# A minibinder against a Streptomyces DUF6415 protein

The target was a DUF6415 family natural product biosynthesis protein from Streptomyces.

Target sequence: MNATAHGAAEQVPEQMLPLDLQTMRETALRALGKGSENLSQEELDSLTRALRGMLALAIPEVTAAADKHPQGDVPRICALVGVEEASRHLRARPVPAASPWAPRQAQRLARSVMALTDHYVNLGGRA

Starting minibinder: MTKKEREEAVEQIAKLLPWWLKNMSAESADALMDKIKKLSKDELEFFLEVLEKVAKKGDISPHAKALIKKVEKLLAEAKKKE

Predicted structure:
Amino acid sequence: MNATAHGAAEQVPEQMLPLDLQTMRETALRALGKGSENLSQEELDSLTRALRGMLALAIPEVTAAADKHPQGDVPRICALVGVEEASRHLRARPVPAASPWAPRQAQRLARSVMALTDHYVNLGGRA
Amino acid sequence: MTKKEREEAVEQIAKLLPWWLKNMSAESADALMDKIKKLSKDELEFFLEVLEKVAKKGDISPHAKALIKKVEKLLAEAKKKE
Repeated sequence: MNATAHGAAEQVPEQMLPLDLQTMRETALRALGKGSENLSQEELDSLTRALRGMLALAIPEVTAAADKHPQGDVPRICALVGVEEASRHLRARPVPAASPWAPRQAQRLARSVMALTDHYVNLGGRA
Repeated sequence: MTKKEREEAVEQIAKLLPWWLKNMSAESADALMDKIKKLSKDELEFFLEVLEKVAKKGDISPHAKALIKKVEKLLAEAKKKE
């Protein structure tokens, strides 16, 4: 079961990317794309929860990737601005799924998810 | 960084930022402005090149357009001090 990385394998990671960028982008596009106005309350609620979870995972990963870059580095600066905005969206009180503002909430979260996937790649992450 | 490496870096970043700049909020533009005020002239020029490349590829938000103008002003101010 668990591989013993006892030096013989010498740091061969099984997963090169901690973030599943394809799934993140696909999920975000459901909130932003054509047909999003046809999502049910249940679908919007499920989508919103998924997007929040993705942001919670992505924020530390993008921050760590940015920290590997010099302070004046353009991709770092842009990524950290995106992280700050995503953090604010996570801290905001969730809007009920029945609210007429629920689609806008999902869209805000989705835009942050898309932004963080782009920033991650710009920082040297892999898709 | 060589001239070729700079052009390649600008192109790579410009390829990967269009979503963000197309959808940039006023809050993100303000936060970005606060961070870039600390940049050197050379760093501001690089940043502007990236922004302009993205703007050429397609629509960007009004907030990103305003950001570009502010970066141009900062760069002009930085050049006056030299």

All structures and outcomes described here came from computation, and none from a measurement of binding.

## The target's surface from Gly72 to Val81

The first variant carried p.Ile13Val, in the binder's first helix, where isoleucine had rested against the target's Pro75. It ranked worse than the starting design, which remained the parent (the best design so far, on which each variant was built). The variant could not be placed on the target with confidence. Valine is one methylene group shorter, so it may have fallen short of the proline ring.

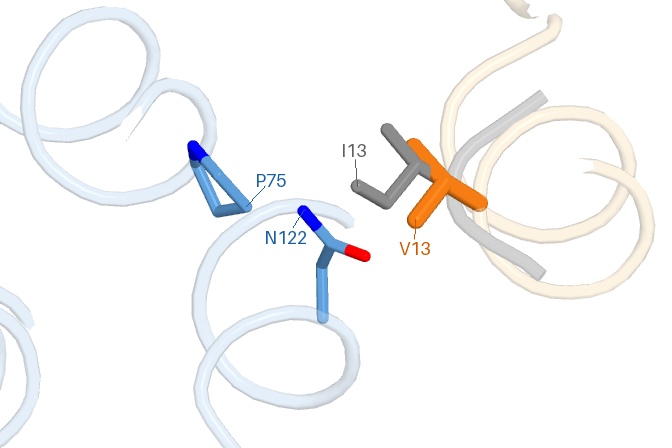
Close-up of p.Ile13Val near the target's Pro75 and Asn122, with the old side chain in gray, the new one in orange and target residues in blue. In every panel, a dashed line is a polar contact in that particular model; only those that persist from model to model count as bonds in the text.

In the binder's second helix, Leu32 lay across the target's Ile77, Cys78 and Val81. The substitution p.Leu32Gly gave a far poorer predicted binder, with no reliable binding geometry. Glycine offers no side chain to cover this nonpolar patch, and its flexibility disfavors a helix. Both effects could have contributed.

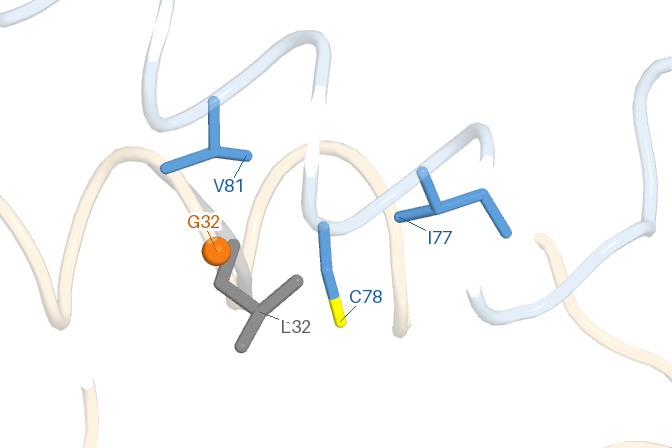
The p.Leu32Gly variant laid onto the parent's pose, beside the target's Ile77, Cys78 and Val81.

The next variant, p.Glu43Gly, altered a residue of the binder's third helix that had only grazed the target's Gly72. It ranked far worse, and its position on the target was uncertain. So faint a contact did not explain so large an effect. Glycine may instead have loosened the helix that presented the binder's Phe46 and Phe47 to the target's Val74.

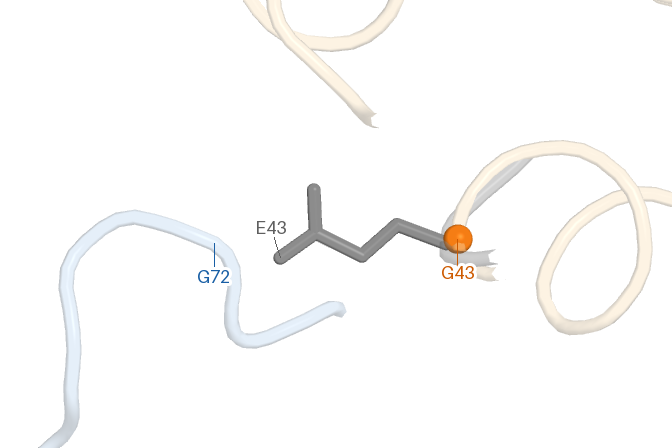
The p.Glu43Gly variant superimposed on the parent's pose, near the target's Gly72.

## The binder's second helix

The binder's Ser28 formed a hydrogen bond with the target's Glu85. With p.Ser28Thr, the modelled interface deteriorated, and no dependable arrangement of the two chains emerged. Threonine keeps the hydroxyl but adds a methyl group close to the backbone, which may have crowded the site or turned the hydroxyl away from the carboxylate.

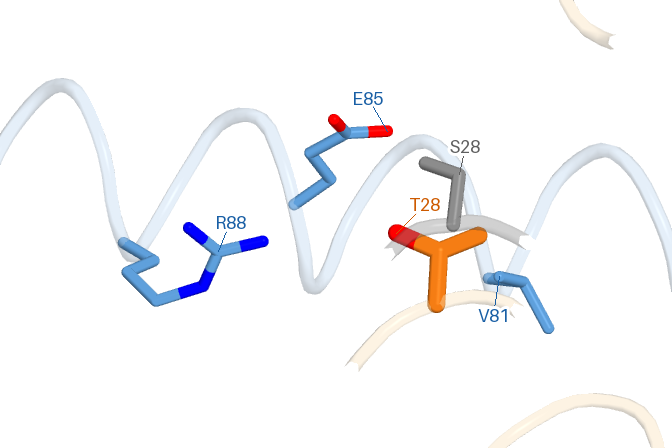
The p.Ser28Thr site, with the target's Val81, Glu85 and Arg88.

The substitution p.Leu32Phe put an aromatic ring in place of the binder leucine that touched the target's Ile77, Cys78 and Val81. This was computed to be strongly unfavorable, and the docking was unresolved. Glycine had already fared badly here, so the position seemed sensitive to size in both directions. A broad, rigid ring probably could not occupy the space that suited leucine.

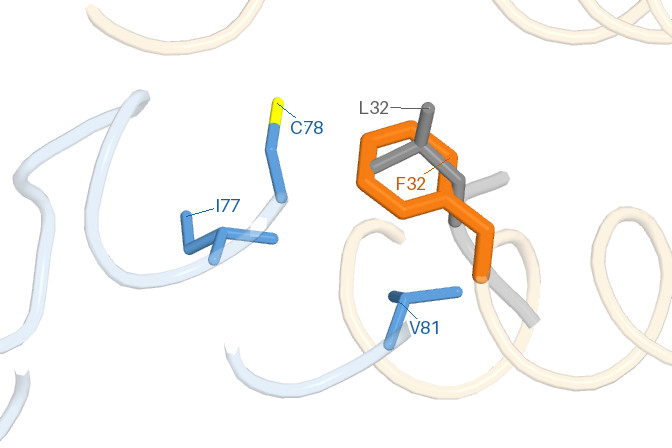
Close-up of p.Leu32Phe with the target's Ile77, Cys78 and Val81.

Further along the helix, p.Ile36Gln replaced a binder residue that had no consistent contact with the target. The variant ranked worse and lacked a well-defined binding mode. No direct interaction accounted for this. Isoleucine may have helped hold the binder's own helices together, a role that polar glutamine would fill poorly.

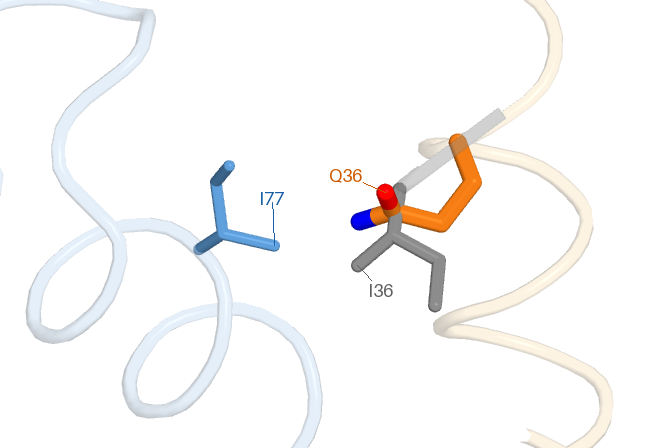
The p.Ile36Gln site and the target's Ile77.

## Around the target's Ile77 and Cys78

Leu17, in the binder's first helix, leaned against the target's Cys78. Exchanging it through p.Leu17Val was predicted to destabilize the complex, and the binder's placement became doubtful. Valine is shorter than leucine and branches at the beta carbon, next to the backbone. Either its reach or its shape might have spoiled the fit.

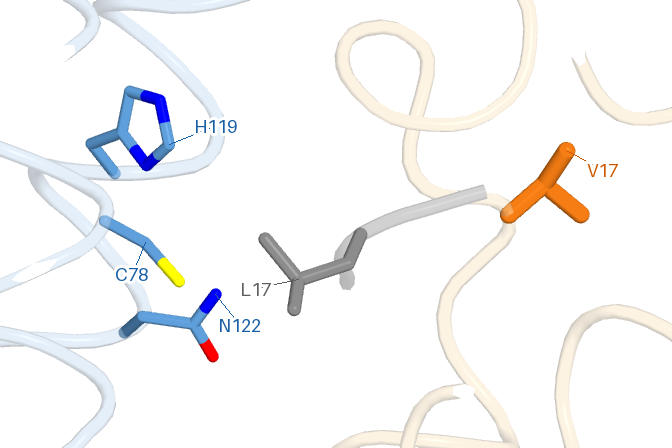
The p.Leu17Val variant overlaid on the parent's pose, with the target's Cys78, His119 and Asn122.

In the loop after the binder's second helix, Leu39 touched the target's Gly72 and Ile77. The p.Leu39Ile variant ranked about level with the parent and was not carried forward. Isoleucine kept the contact with Gly72 but lost the one with Ile77. This loop position apparently tolerated a change in branching, and its contact with Ile77 seemed dispensable.

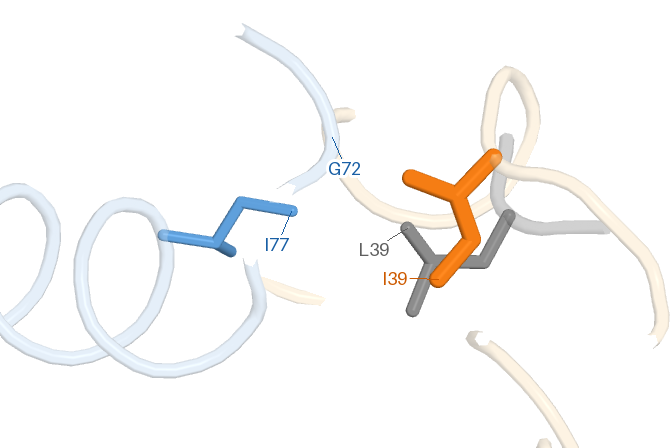
Close-up of p.Leu39Ile beside the target's Gly72 and Ile77.

With p.Leu32Ala, a methyl group replaced the binder side chain that spanned the target's Ile77, Cys78 and Val81. The result was a poorer predicted binder with no trustworthy pose, although the decline was smaller than with glycine or phenylalanine. Alanine favors a helix and is unlikely to clash, which may have limited the damage, but it probably left the patch uncovered. Together, these variants suggested a need for a medium-sized aliphatic side chain.

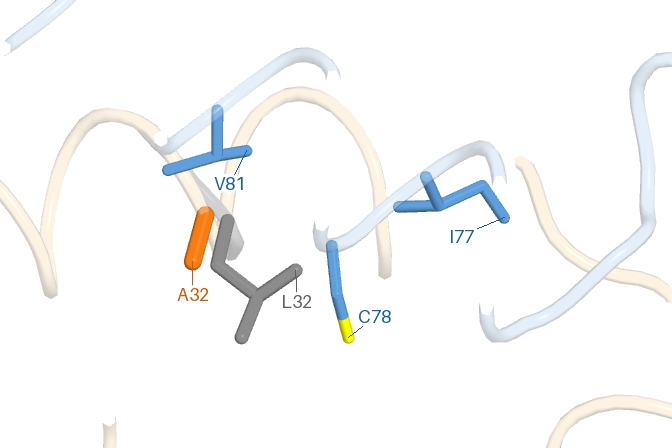
The p.Leu32Ala variant placed in the parent's pose, next to the target's Ile77, Cys78 and Val81.

Trp20, in the binder's first helix, bridged Cys78 and Val81 on one target helix and Ala115 and His119 on another. The substitution p.Trp20Val ranked worse, and the prediction settled on no clear complex. Valine was presumably too small to span the groove that the flat indole ring had occupied.

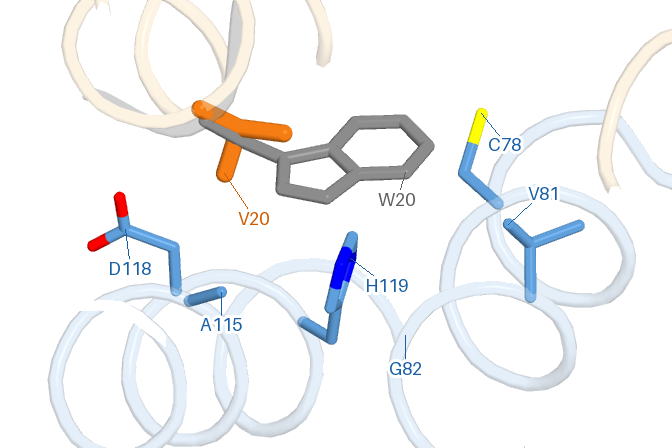
The p.Trp20Val variant laid onto the parent's pose, among target residues including Cys78, Val81, Ala115 and His119.

The variant p.Leu17Ile exchanged the binder leucine beside the target's Cys78 for its isomer. The modelled interface deteriorated, and the binder's orientation was uncertain. Because isoleucine matches leucine in volume, lost bulk could not explain both results at this position. Isoleucine and valine share a beta branch, which suggested that the local packing, or the helix itself, preferred leucine's more distant fork.

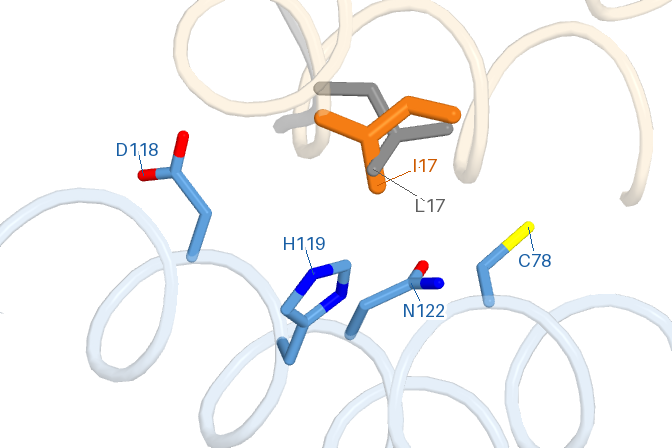
Close-up of p.Leu17Ile with the target's Cys78, Asp118, His119 and Asn122.

## The polar rim

Ala31, in the binder's second helix, sat against the target's Val81. The p.Ala31Ser variant ranked far better and became the parent. Serine preserved the Val81 contact and added a hydrogen bond to the target's Glu84. A small hydroxyl-bearing side chain probably suited this boundary between nonpolar and acidic surface, since it could reach the carboxylate with little extra bulk.

Contacts also shifted elsewhere and may have shared in the gain. The binder's Ile13, Trp19 and Phe47 picked up the target's Val74, Ala115 and Ile77, respectively. Meanwhile, the binder's Asn23 parted from the target's Arg111, and the binder's Leu39 from the target's Gly72.

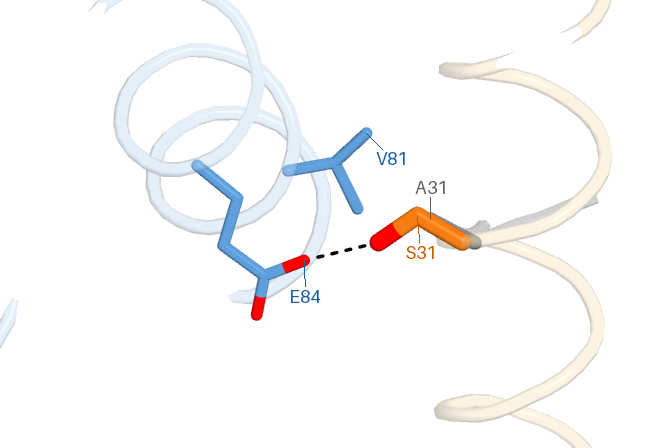
The p.Ala31Ser site, with the target's Val81 and Glu84.

In this new parent, Leu16 of the binder's first helix touched the target's Asn122. The substitution p.Leu16Arg was predicted to stabilize the complex and was retained. Arginine lay along both Val121 and Asn122 of the target, and the backbone of the binder's Ile13 gained a hydrogen bond to Asn122. The new positive charge also came close to the target's Arg25, ordinarily a repulsive pairing. Packing by arginine's long aliphatic stem, together with the backbone hydrogen bond, may have outweighed that cost.

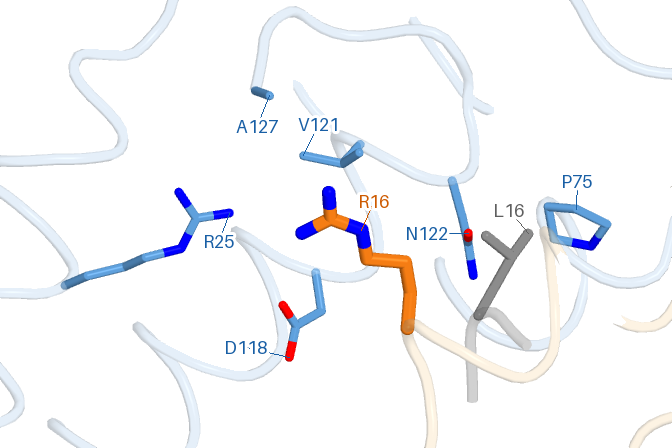
Close-up of p.Leu16Arg among target residues including Arg25, Asp118, Val121 and Asn122.

## The target's surface from Arg111 to His119

The binder's Trp19, also in the first helix, contacted the target's Leu32, Arg111 and Met114. Introducing p.Trp19Phe produced a better predicted binder, which became the parent. Phenylalanine touched the same target residues, so the contacts alone did not explain the improvement. Its smaller, wholly nonpolar ring may have settled more comfortably against the leucine, the methionine and the stem of the arginine.

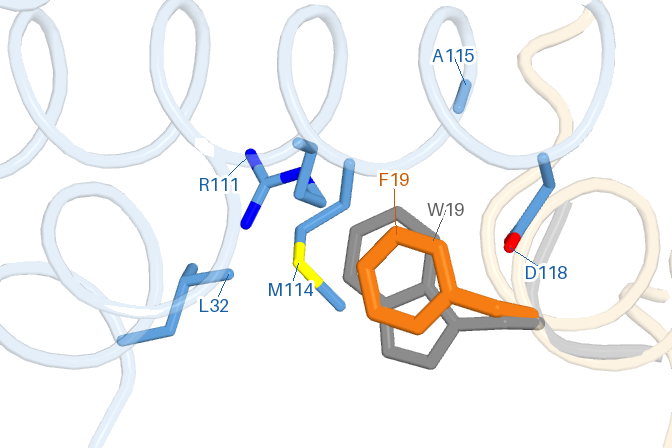
The p.Trp19Phe site, with target residues including Leu32, Arg111 and Met114.

The same exchange was made one position along, p.Trp20Phe, where the binder's tryptophan still met the target's Cys78, Val81, Ala115 and His119. It was computed to be roughly neutral, and the parent kept its tryptophan. Phenylalanine lost Ala115 but held the other contacts, while the binder's Ser25 gained a hydrogen bond to the target's Glu85. Set beside the valine result in an earlier parent, this suggested that the groove needed a large, flat side chain, though not necessarily an indole.

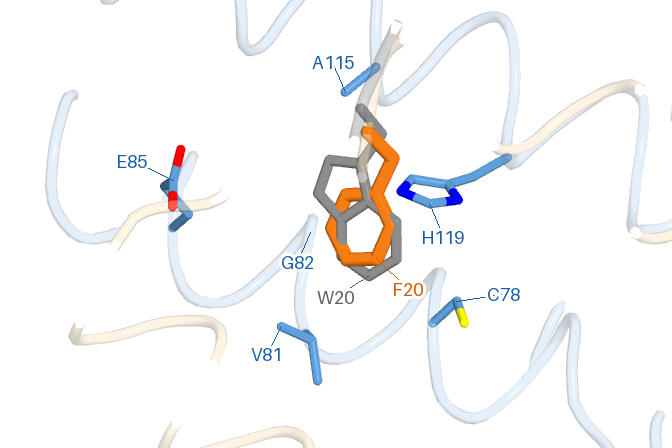
Close-up of p.Trp20Phe among target residues including Cys78, Val81, Ala115 and His119.

The substitution p.Phe19Lys replaced the binder ring that lay against the target's Leu32, Arg111 and Met114. It ranked worse, and phenylalanine was kept. Lysine only brushed Met114 and lost the other contacts. A slender, charged chain probably could not cover this patch as either aromatic residue had, and the positive charge of the target's Arg111 may have repelled it.

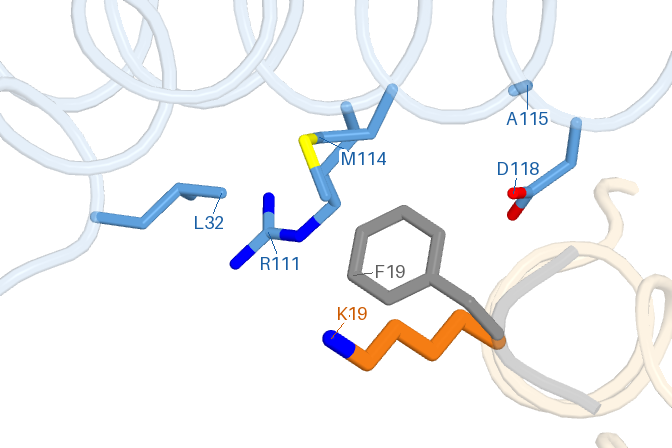
The p.Phe19Lys site, with target residues including Leu32, Arg111 and Met114.

## The assembled interface

The best design overall carried p.Leu16Arg/p.Trp19Phe/p.Ala31Ser. It ranked far better than the starting design, and its interface was predicted with confidence. In its model, the binder's Lys35 also formed a salt bridge with the target's Glu84, and the binder's Val50 joined Ile13, Phe46 and Phe47 around the target's Val74.

Final minibinder: MTKKEREEAVEQIAKRLPFWLKNMSAESADSLMDKIKKLSKDELEFFLEVLEKVAKKGDISPHAKALIKKVEKLLAEAKKKE

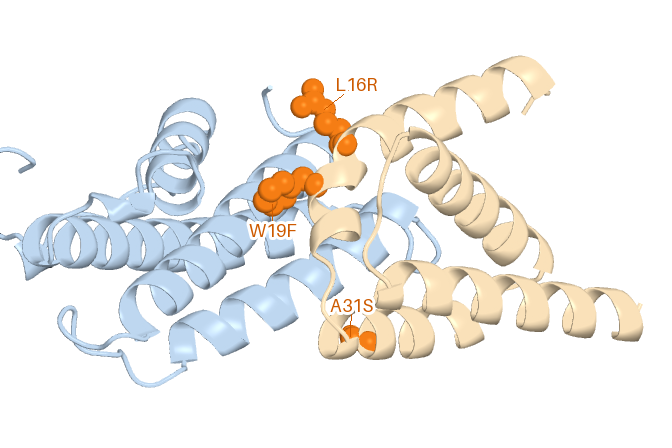
The whole final complex, with the target in pale blue, the binder in pale orange and the side chains that differ from the start as orange spheres.

## What the target wanted from a binder

The predictions favored a closely fitted nonpolar center. On the binder, this meant isoleucine at position 13 against the target's Val74 and Pro75, leucine at 17 near the target's Cys78, and leucine at 32 against the target's Val81. Binder position 20 called for an aromatic ring between the target's helices, with tryptophan and phenylalanine about equal. At position 19, facing the target's Leu32, Arg111 and Met114, phenylalanine was preferred to tryptophan.

At the rim, the predictions favored serines at binder positions 28 and 31, hydrogen-bonded to the target's Glu85 and Glu84, respectively. Arginine was preferred to leucine at position 16, alongside the target's Val121 and Asn122, while loop position 39 accepted leucine or isoleucine.

The computed results argued against smaller side chains at binder positions 13 and 32, phenylalanine at 32, beta-branched residues at 17, 20 and 28, and lysine at 19. They also disfavored glutamine at 36 and glycine at 43, where residues with little or no target contact may have supported the fold that presented the binding surface.